# Side chains at the interface of a minibinder and a helix-turn-helix protein

The target was a helix-turn-helix DNA binding domain protein.

Target sequence: MTSLPTHITTEQRRTALRALGLPPALVQTVTVHQGDGVTAALYVLDREGRRIQHGDRTLTADVSIPAAEEVNTS

Starting minibinder, 73 residues: SFFVARFRAEVENKRGEVVRLPTADRGKAPGMSAAEMLRLLFERGKRLLGRPPEEVTVTITRNPDAAEAEADN

Structure prediction before any mutation:
Amino acid sequence: MTSLPTHITTEQRRTALRALGLPPALVQTVTVHQGDGVTAALYVLDREGRRIQHGDRTLTADVSIPAAEEVNTS
Amino acid sequence: SFFVARFRAEVENKRGEVVRLPTADRGKAPGMSAAEMLRLLFERGKRLLGRPPEEVTVTITRNPDAAEAEADN
Repeated sequence: MTSLPTHITTEQRRTALRALGLPPALVQTVTVHQGDGVTAALYVLDREGRRIQHGDRTLTADVSIPAAEEVNTS
Repeated sequence: SFFVARFRAEVENKRGEVVRLPTADRGKAPGMSAAEMLRLLFERGKRLLGRPPEEVTVTITRNPDAAEAEADN
């Protein structure tokens, strides 16, 4: 059967993020814009590798991933 | 339920209508590539929103209540 999956699993999220070149443990949010590429919010780490907290929020930095859709081969 | 979602997945159209896609902490990944999975998320979101063909945005956000999700680099 080629039906859509009923649930998106944690491992599927991690697999998708790795395929986008993003380290899954550092990604707070990823947004995929149909036809326009990917943006993500990545946790910012201190020198000890810990997430930096500002009050009740965790510091993130926005990154953009260029669309590599033009692997236009046959 | 005993299952705590580690992330949420949402699909939004240009009119600001949002649907949440089902997520699970456990389950087997189907035998498909990550690119195919993302494409299917777009199509499922469009179907649930009931307004094809329209550009949509898929956003996957880590749930703050699961902040200690597995970290591996």

All structures and effects on binding described here were computed, not measured.

## The binder's loops and first strand

The first step, p.Gly27Leu/p.Pro30His, was strongly disfavored by the calculation relative to the parent, meaning the best design so far. Both positions lay in a binder loop, where Gly27 had grazed the target's Thr9 and Pro30 had rested against its Gln12. The variant could not be placed reliably on the target and was dropped. Glycine permits unusual backbone angles and proline restricts them, so either replacement may have reshaped the loop.

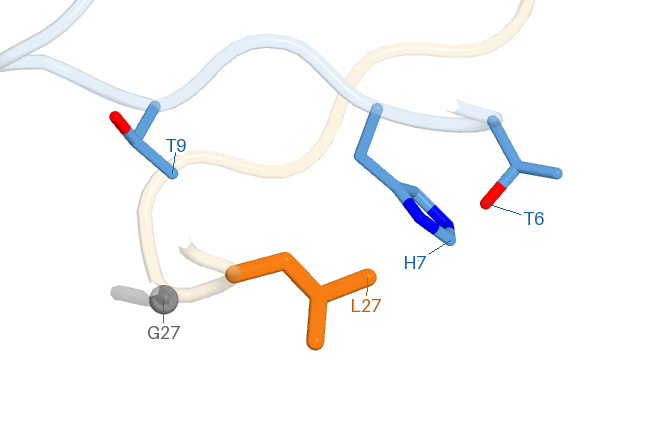
The p.Gly27Leu site near target Thr6, His7 and Thr9, with the old residue in gray, the new side chain in orange and target residues in blue. Here and below, any dashes link polar atoms that lie close in one sampled model; some don't hold up in repeat predictions, and the text doesn't count them.

Predicted affinity was lower with p.Pro22Ser, and the parent stayed. The binder's Pro22 had leaned on target His7 and shared a backbone hydrogen bond with target Ile8. With serine, the binding pose was uncertain. The proline ring probably supplied both a packing surface and the stiffness to keep this loop aligned.

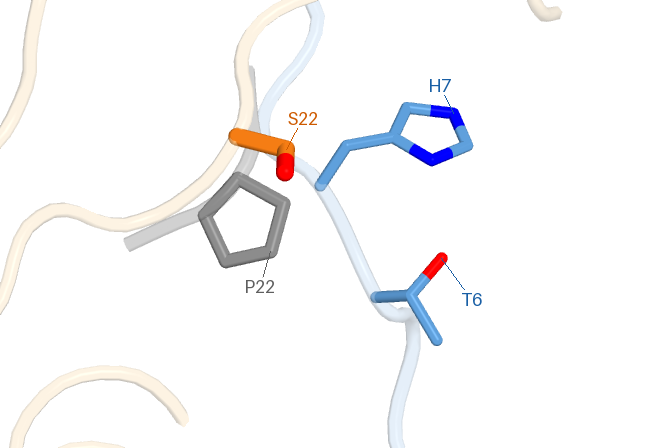
The p.Pro22Ser replacement beside target Thr6 and His7.

Next came p.Phe7Tyr/p.Lys46Arg, which had much lower predicted affinity and was set aside. Phe7, on the binder's first strand, had nestled among target Ile8, Thr9, Thr10 and Arg13, while Lys46, on its helix, had hydrogen-bonded to target Gln34. No dependable pose emerged for the variant. Tyrosine's hydroxyl may have been hard to accommodate, but its effect could not be separated from the arginine's.

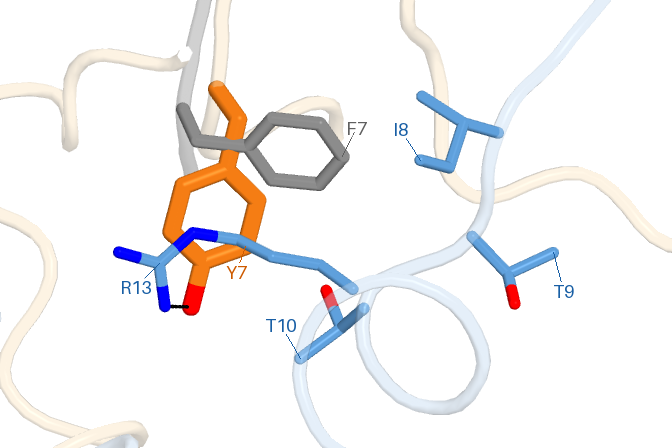
The p.Phe7Tyr replacement among target Ile8, Thr9, Thr10 and Arg13.

## The binder's helix and the region around target Gln34

The calculation favored p.Met37Ile, and this variant became the parent. On the binder's helix, Met37 had packed against target Gln12; isoleucine kept that contact and added Thr15 of the same target helix. A branched, less flexible side chain may have fitted this surface at a smaller cost in mobility. The gain came even though binder Pro30 lost target Gln12, binder Ala34 lost target Ala16, and binder Asp72 lost its salt bridge to target Arg14.

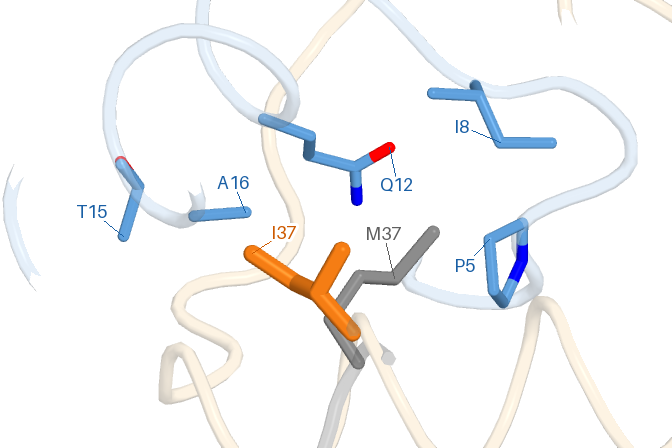
The p.Met37Ile replacement with target Pro5, Ile8, Gln12, Thr15 and Ala16.

Farther along the helix, p.Phe42Gln lowered predicted affinity sharply and was not kept. The binder's Phe42 had lain across target Val32, His33 and Gln34, and the glutamine variant had no well-defined pose. A flexible polar amide was probably a poor substitute for a broad hydrophobic ring covering the end of the target's strand.

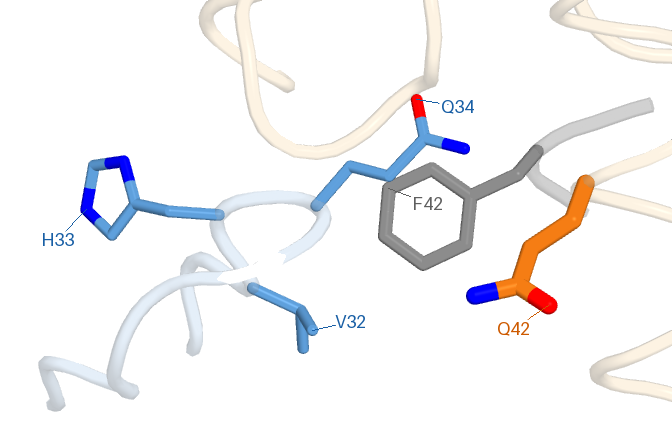
The p.Phe42Gln variant laid onto the parent's pose, with target Val32, His33 and Gln34.

With p.Ala9Ile/p.Glu55Pro, predicted affinity was much higher, and both replacements joined Ile37 in the parent. On the binder's first strand, Ala9 had made no consistent contact, whereas isoleucine reached target Ile8. In the loop before the binder's third strand, Glu55 had only brushed target Gln34, whereas proline settled against it. The salt bridge from binder Asp72 to target Arg14 also returned. Added hydrophobic packing and a stiffer approach to the strand were both plausible causes, and neither was tested alone.

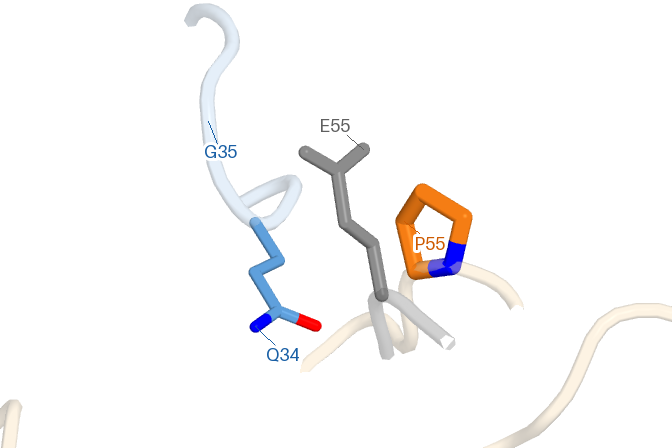
The p.Glu55Pro replacement beside target Gln34 and Gly35.

## Along the target from His7 to Arg13

The step p.Phe7Thr was strongly disfavored by the calculation and was discarded. Threonine touched and hydrogen-bonded to target Arg13 but gave up the ring's packing against target Ile8, Thr9 and Thr10. The binder's Asp25 also lost its hydrogen bond to that Thr10. Contacts gained elsewhere apparently could not make up for the surface that a small polar side chain left uncovered.

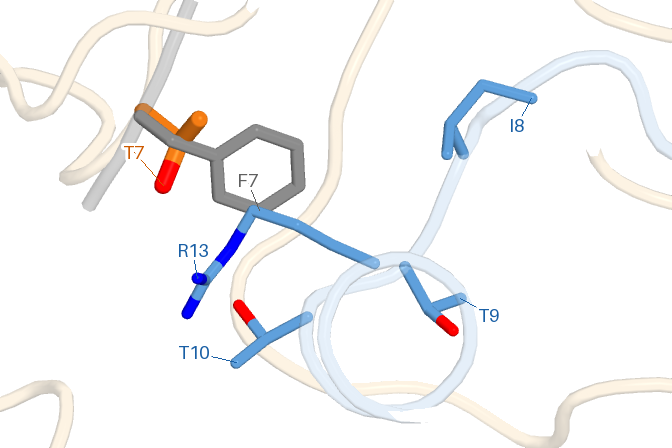
The p.Phe7Thr replacement with target Ile8, Thr9, Thr10 and Arg13.

Predicted affinity was essentially unchanged by p.Arg26Lys, so the parent kept its arginine. Both residues only skimmed target Thr9 from the binder's loop. Exchanging one long, positive side chain for another at the rim of the interface presumably altered little.

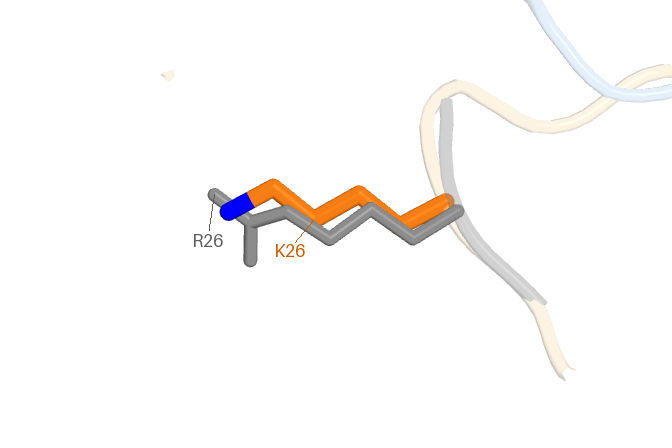
The p.Arg26Lys replacement, with no target residue close enough to be drawn.

One position earlier, p.Asp25Phe gave far lower predicted affinity and was rejected. The binder's Asp25 had hydrogen-bonded to target Thr10, near the start of a helix, and the variant could not be positioned with any certainty. A carboxylate often suits the exposed hydrogen-bond donors at the beginning of a helix. Phenylalanine could not play that role, and its bulk may also have crowded the loop.

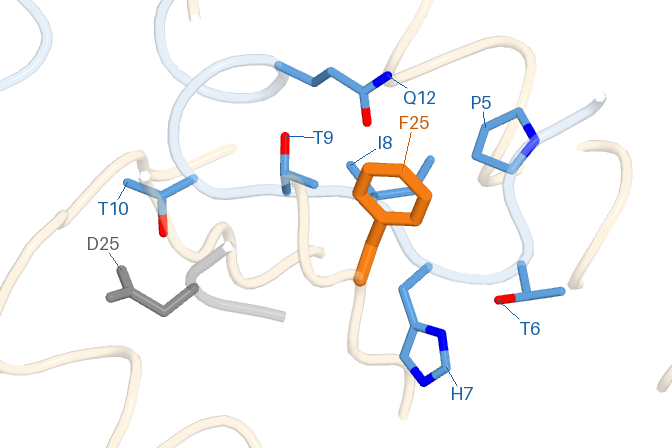
The p.Asp25Phe variant laid onto the parent's pose, with target Pro5 through Thr10 and Gln12.

The calculation disfavored p.Arg6Gln/p.Ala24Trp, leaving the parent in place. Binder Gln6 formed a hydrogen bond to target Thr10, which arginine had hardly reached. In the binder's loop, Trp24 did what alanine had done, meeting target His7 and pairing through its backbone with target Ile8 and Thr10. The larger ring thus found no new partner, while binder Asp25 lost its bond to target Thr10. That loss may have mattered, though either replacement could have caused it.

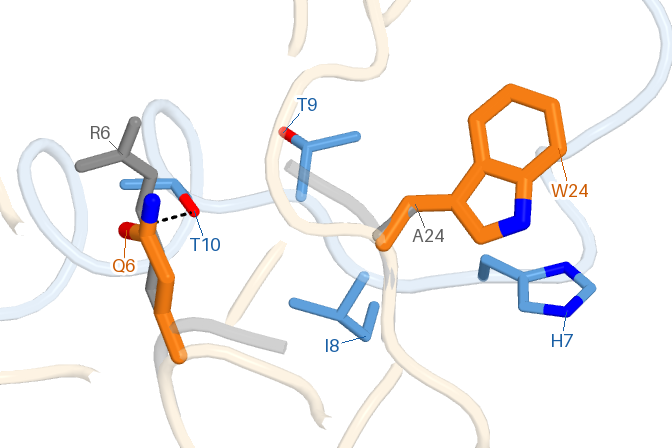
The p.Arg6Gln/p.Ala24Trp replacements beside target His7, Ile8, Thr9 and Thr10.

For p.Thr23Ile, predicted affinity stayed about level, and the replacement was not carried forward. The binder's Thr23 had made only glancing contact with target His7 and Ile8, whereas isoleucine packed against Ile8, Thr9, Thr10 and Arg13. Among other shifts, binder Phe7 lost target Thr9 and binder Met32 lost target Pro5. Because Ile23 addressed the same patch as Phe7, it may have redistributed packing more than it added any.

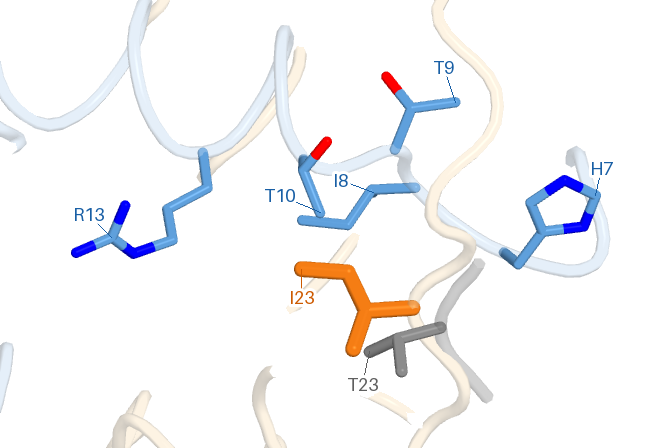
The p.Thr23Ile replacement with target His7 through Thr10 and Arg13.

Back on the first strand, p.Phe7Leu lowered predicted affinity, and phenylalanine stayed. Leucine held on to target Thr10 but no longer packed against Ile8, Thr9 or Arg13. The penalty was smaller than with threonine, suggesting that hydrophobic bulk helped but that spanning the patch took a wide, flat ring. Tyrosine had such a ring too, but it carried a hydroxyl and had been tried only alongside another replacement.

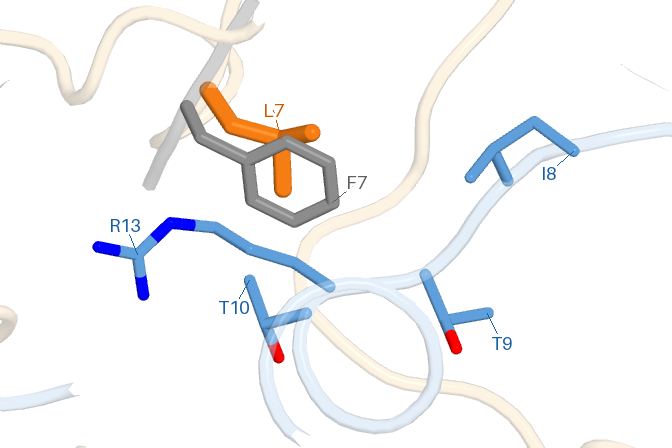
The p.Phe7Leu replacement among target Ile8, Thr9, Thr10 and Arg13.

## The binder's tail and the flanks of the target's helix

The calculation neither favored nor disfavored p.Thr61Val/p.Asp72Pro, and the parent was retained. On the binder's third strand, valine stayed at the fringe of target Gln28 and Thr29, just as the similarly shaped threonine had. Proline in the binder's tail removed the salt bridge to target Arg14 and made no lasting contact of its own. That bridge probably contributed little, as is common for charge pairs near a mobile chain end.

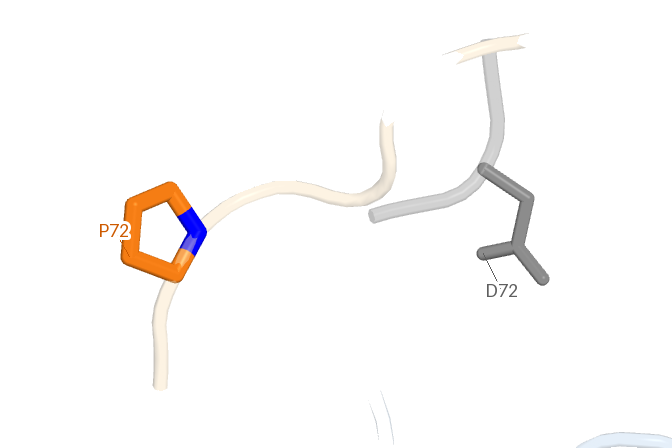
The p.Asp72Pro site with the old binder laid onto the new pose and no target residue near enough to draw.

Predicted affinity fell with p.Ala24His/p.Ala29Asn, and neither loop replacement was kept. Binder His24 preserved alanine's contact with target His7 and its backbone bonds to target Ile8 and Thr10. Binder Asn29 rested on target Gln12, which alanine had scarcely touched. As in the variant carrying Trp24, the bond from binder Asp25 to target Thr10 disappeared. Bulk at position 24 may have disturbed its neighbor, although neither step isolated that effect.

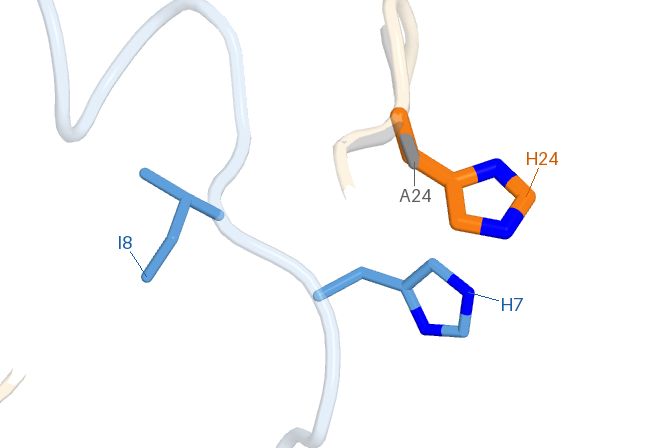
The p.Ala24His replacement beside target His7 and Ile8.

On the binder's helix, p.Ala34Met was disfavored by the calculation and went no further. Alanine had sat against target Thr15; methionine instead extended to target Ala16, Ala19 and Leu20, while binder Pro30 lost contact with target Pro5. The new hydrophobic contacts looked reasonable and did not explain the result. Possibly the small alanine let the two helices sit together more comfortably.

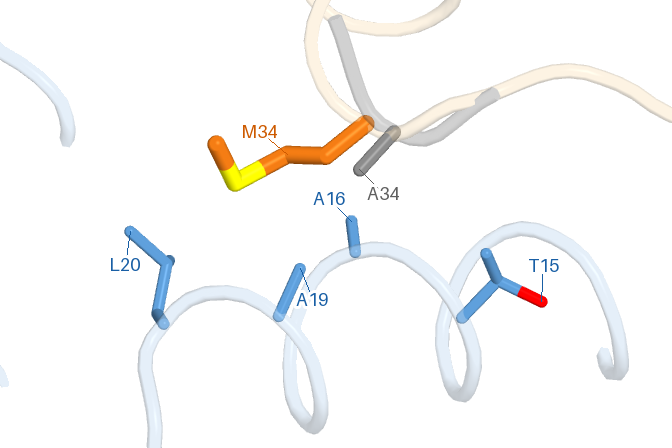
The p.Ala34Met replacement with target Thr15, Ala16, Ala19 and Leu20.

## The paired strands and the target's N-terminal segment

The pair p.Glu43Asp/p.Arg62Leu had lower predicted affinity and was dropped. Neither acid at binder helix position 43 engaged the target steadily. Arg62, on the binder's third strand, had hydrogen-bonded to the backbone of target Pro24 and Ala25 and packed against target Gln28 and Tyr43, despite lying near the target's positive Arg13 and Arg51. Leucine kept the packing and backbone bond with Gln28 and touched Arg13, but lost Pro24, Ala25 and Tyr43. Those interactions may have been worth more than relief from charge repulsion, though aspartate could also have weakened the binder's helix.

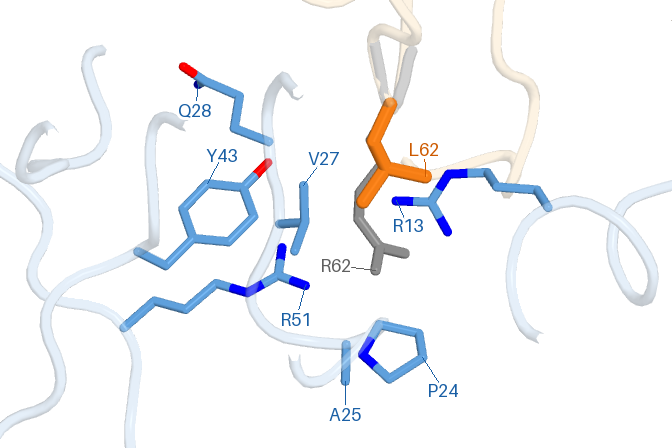
The p.Arg62Leu replacement with target Arg13, Pro24, Ala25, Gln28, Tyr43 and Arg51.

The calculation ranked p.Arg6Gln/p.Arg44Tyr below the parent, which stayed. This time binder Gln6, like arginine, only grazed target Thr10. On the binder's helix, Tyr44 kept arginine's hydrogen bond to the backbone of target Pro5 and added packing against target Leu4 and Pro5. However, binder Pro30 and Met32 both lost Pro5, and binder Asp25 lost target Thr10. The ring may have drawn the target's N-terminal segment away from the binder's loop, but Gln6 could not be ruled out as the cause.

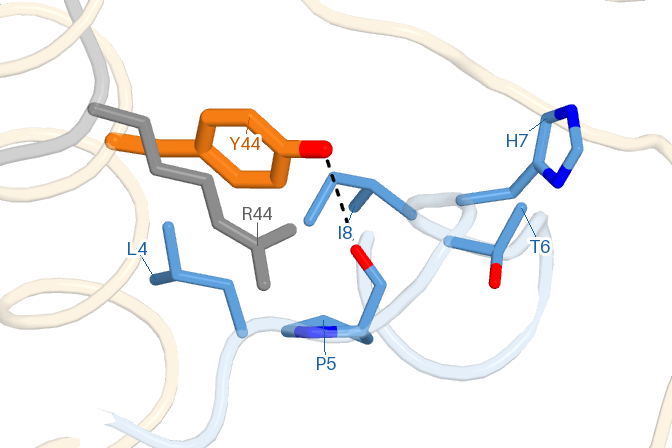
The p.Arg44Tyr replacement beside target Leu4 through Ile8.

Predicted affinity dropped steeply with p.Thr23Gln/p.Thr59Leu, so both threonines remained. Binder Thr23 had been marginal to target His7 and Ile8, while binder Thr59 had hydrogen-bonded across the paired strands to target Thr31. The variant gave no trustworthy pose. Leucine lacked the hydroxyl for that bond and threonine's preference for strands, a plausible explanation, though tolerance of isoleucine at position 23 did not mean glutamine was harmless.

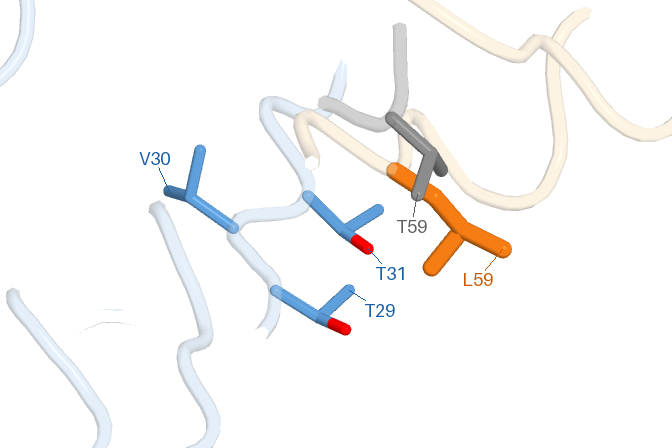
The p.Thr59Leu replacement, with the variant laid onto the parent's pose beside target Thr29, Val30 and Thr31.

The calculation strongly disfavored p.Asp25Ser/p.Pro55His, and the parent was unchanged. Binder Asp25 had bonded to target Thr10 and binder Pro55 had rested on target Gln34; with both replaced, the arrangement of the complex was unresolved. Serine could form hydrogen bonds but lacked aspartate's reach and charge, while histidine released proline's backbone restraint. Either change, or both, may have been responsible.

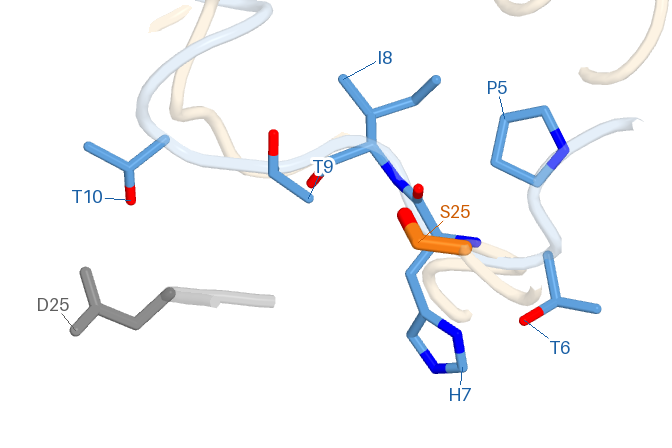
The p.Asp25Ser replacement, with the variant laid onto the parent's pose beside target Pro5 through Thr10.

## The whole interface

The best design of the series carried p.Ala9Ile/p.Met37Ile/p.Glu55Pro. Its predicted affinity was much higher than the starting design's, and its interface was modelled with confidence.

Final sequence: SFFVARFRIEVENKRGEVVRLPTADRGKAPGMSAAEILRLLFERGKRLLGRPPEPVTVTITRNPDAAEAEADN

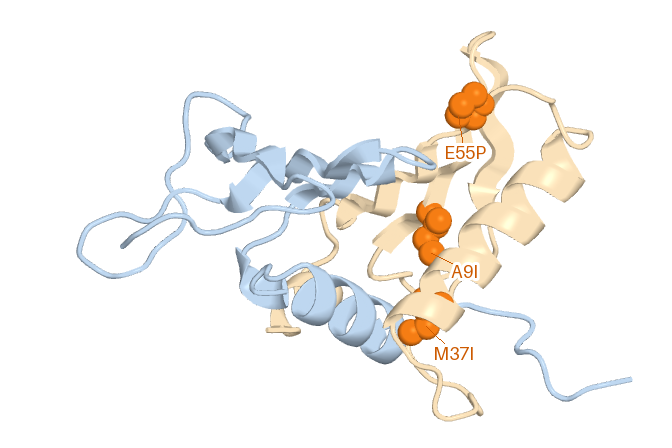
The final complex, with the target in pale blue, the binder in pale orange and the side chains that differ from the start as orange spheres.

The predictions favored a binder that covered the target from Ile8 to Thr15 with well-fitted hydrophobic side chains: phenylalanine at binder position 7, isoleucine at 37 and a small alanine at 34. Isoleucine at 9 was favored together with proline at 55. In the binder loop that followed the target's backbone, the preferred residues were a rigid Pro22, a hydrogen-bonding Asp25 and, less certainly, a small Ala24.

On the other side, the favored design paired the backbones of binder Val56, Val58, Ile60 and Arg62 with target Gln34, Val32, Val30 and Gln28, and covered one end of that pairing with the binder's aromatic Phe42. Evidence from paired replacements also supported keeping the hydrogen-bonding side chains of binder Thr59 and Arg62.

The predictions tolerated isoleucine at binder position 23, lysine at 26, and valine at 61 together with proline at 72. They argued against exchanging either interface phenylalanine for something smaller or polar, against removing Pro22 or Asp25, and against adding bulk merely for extra contacts, which often came at the expense of existing ones.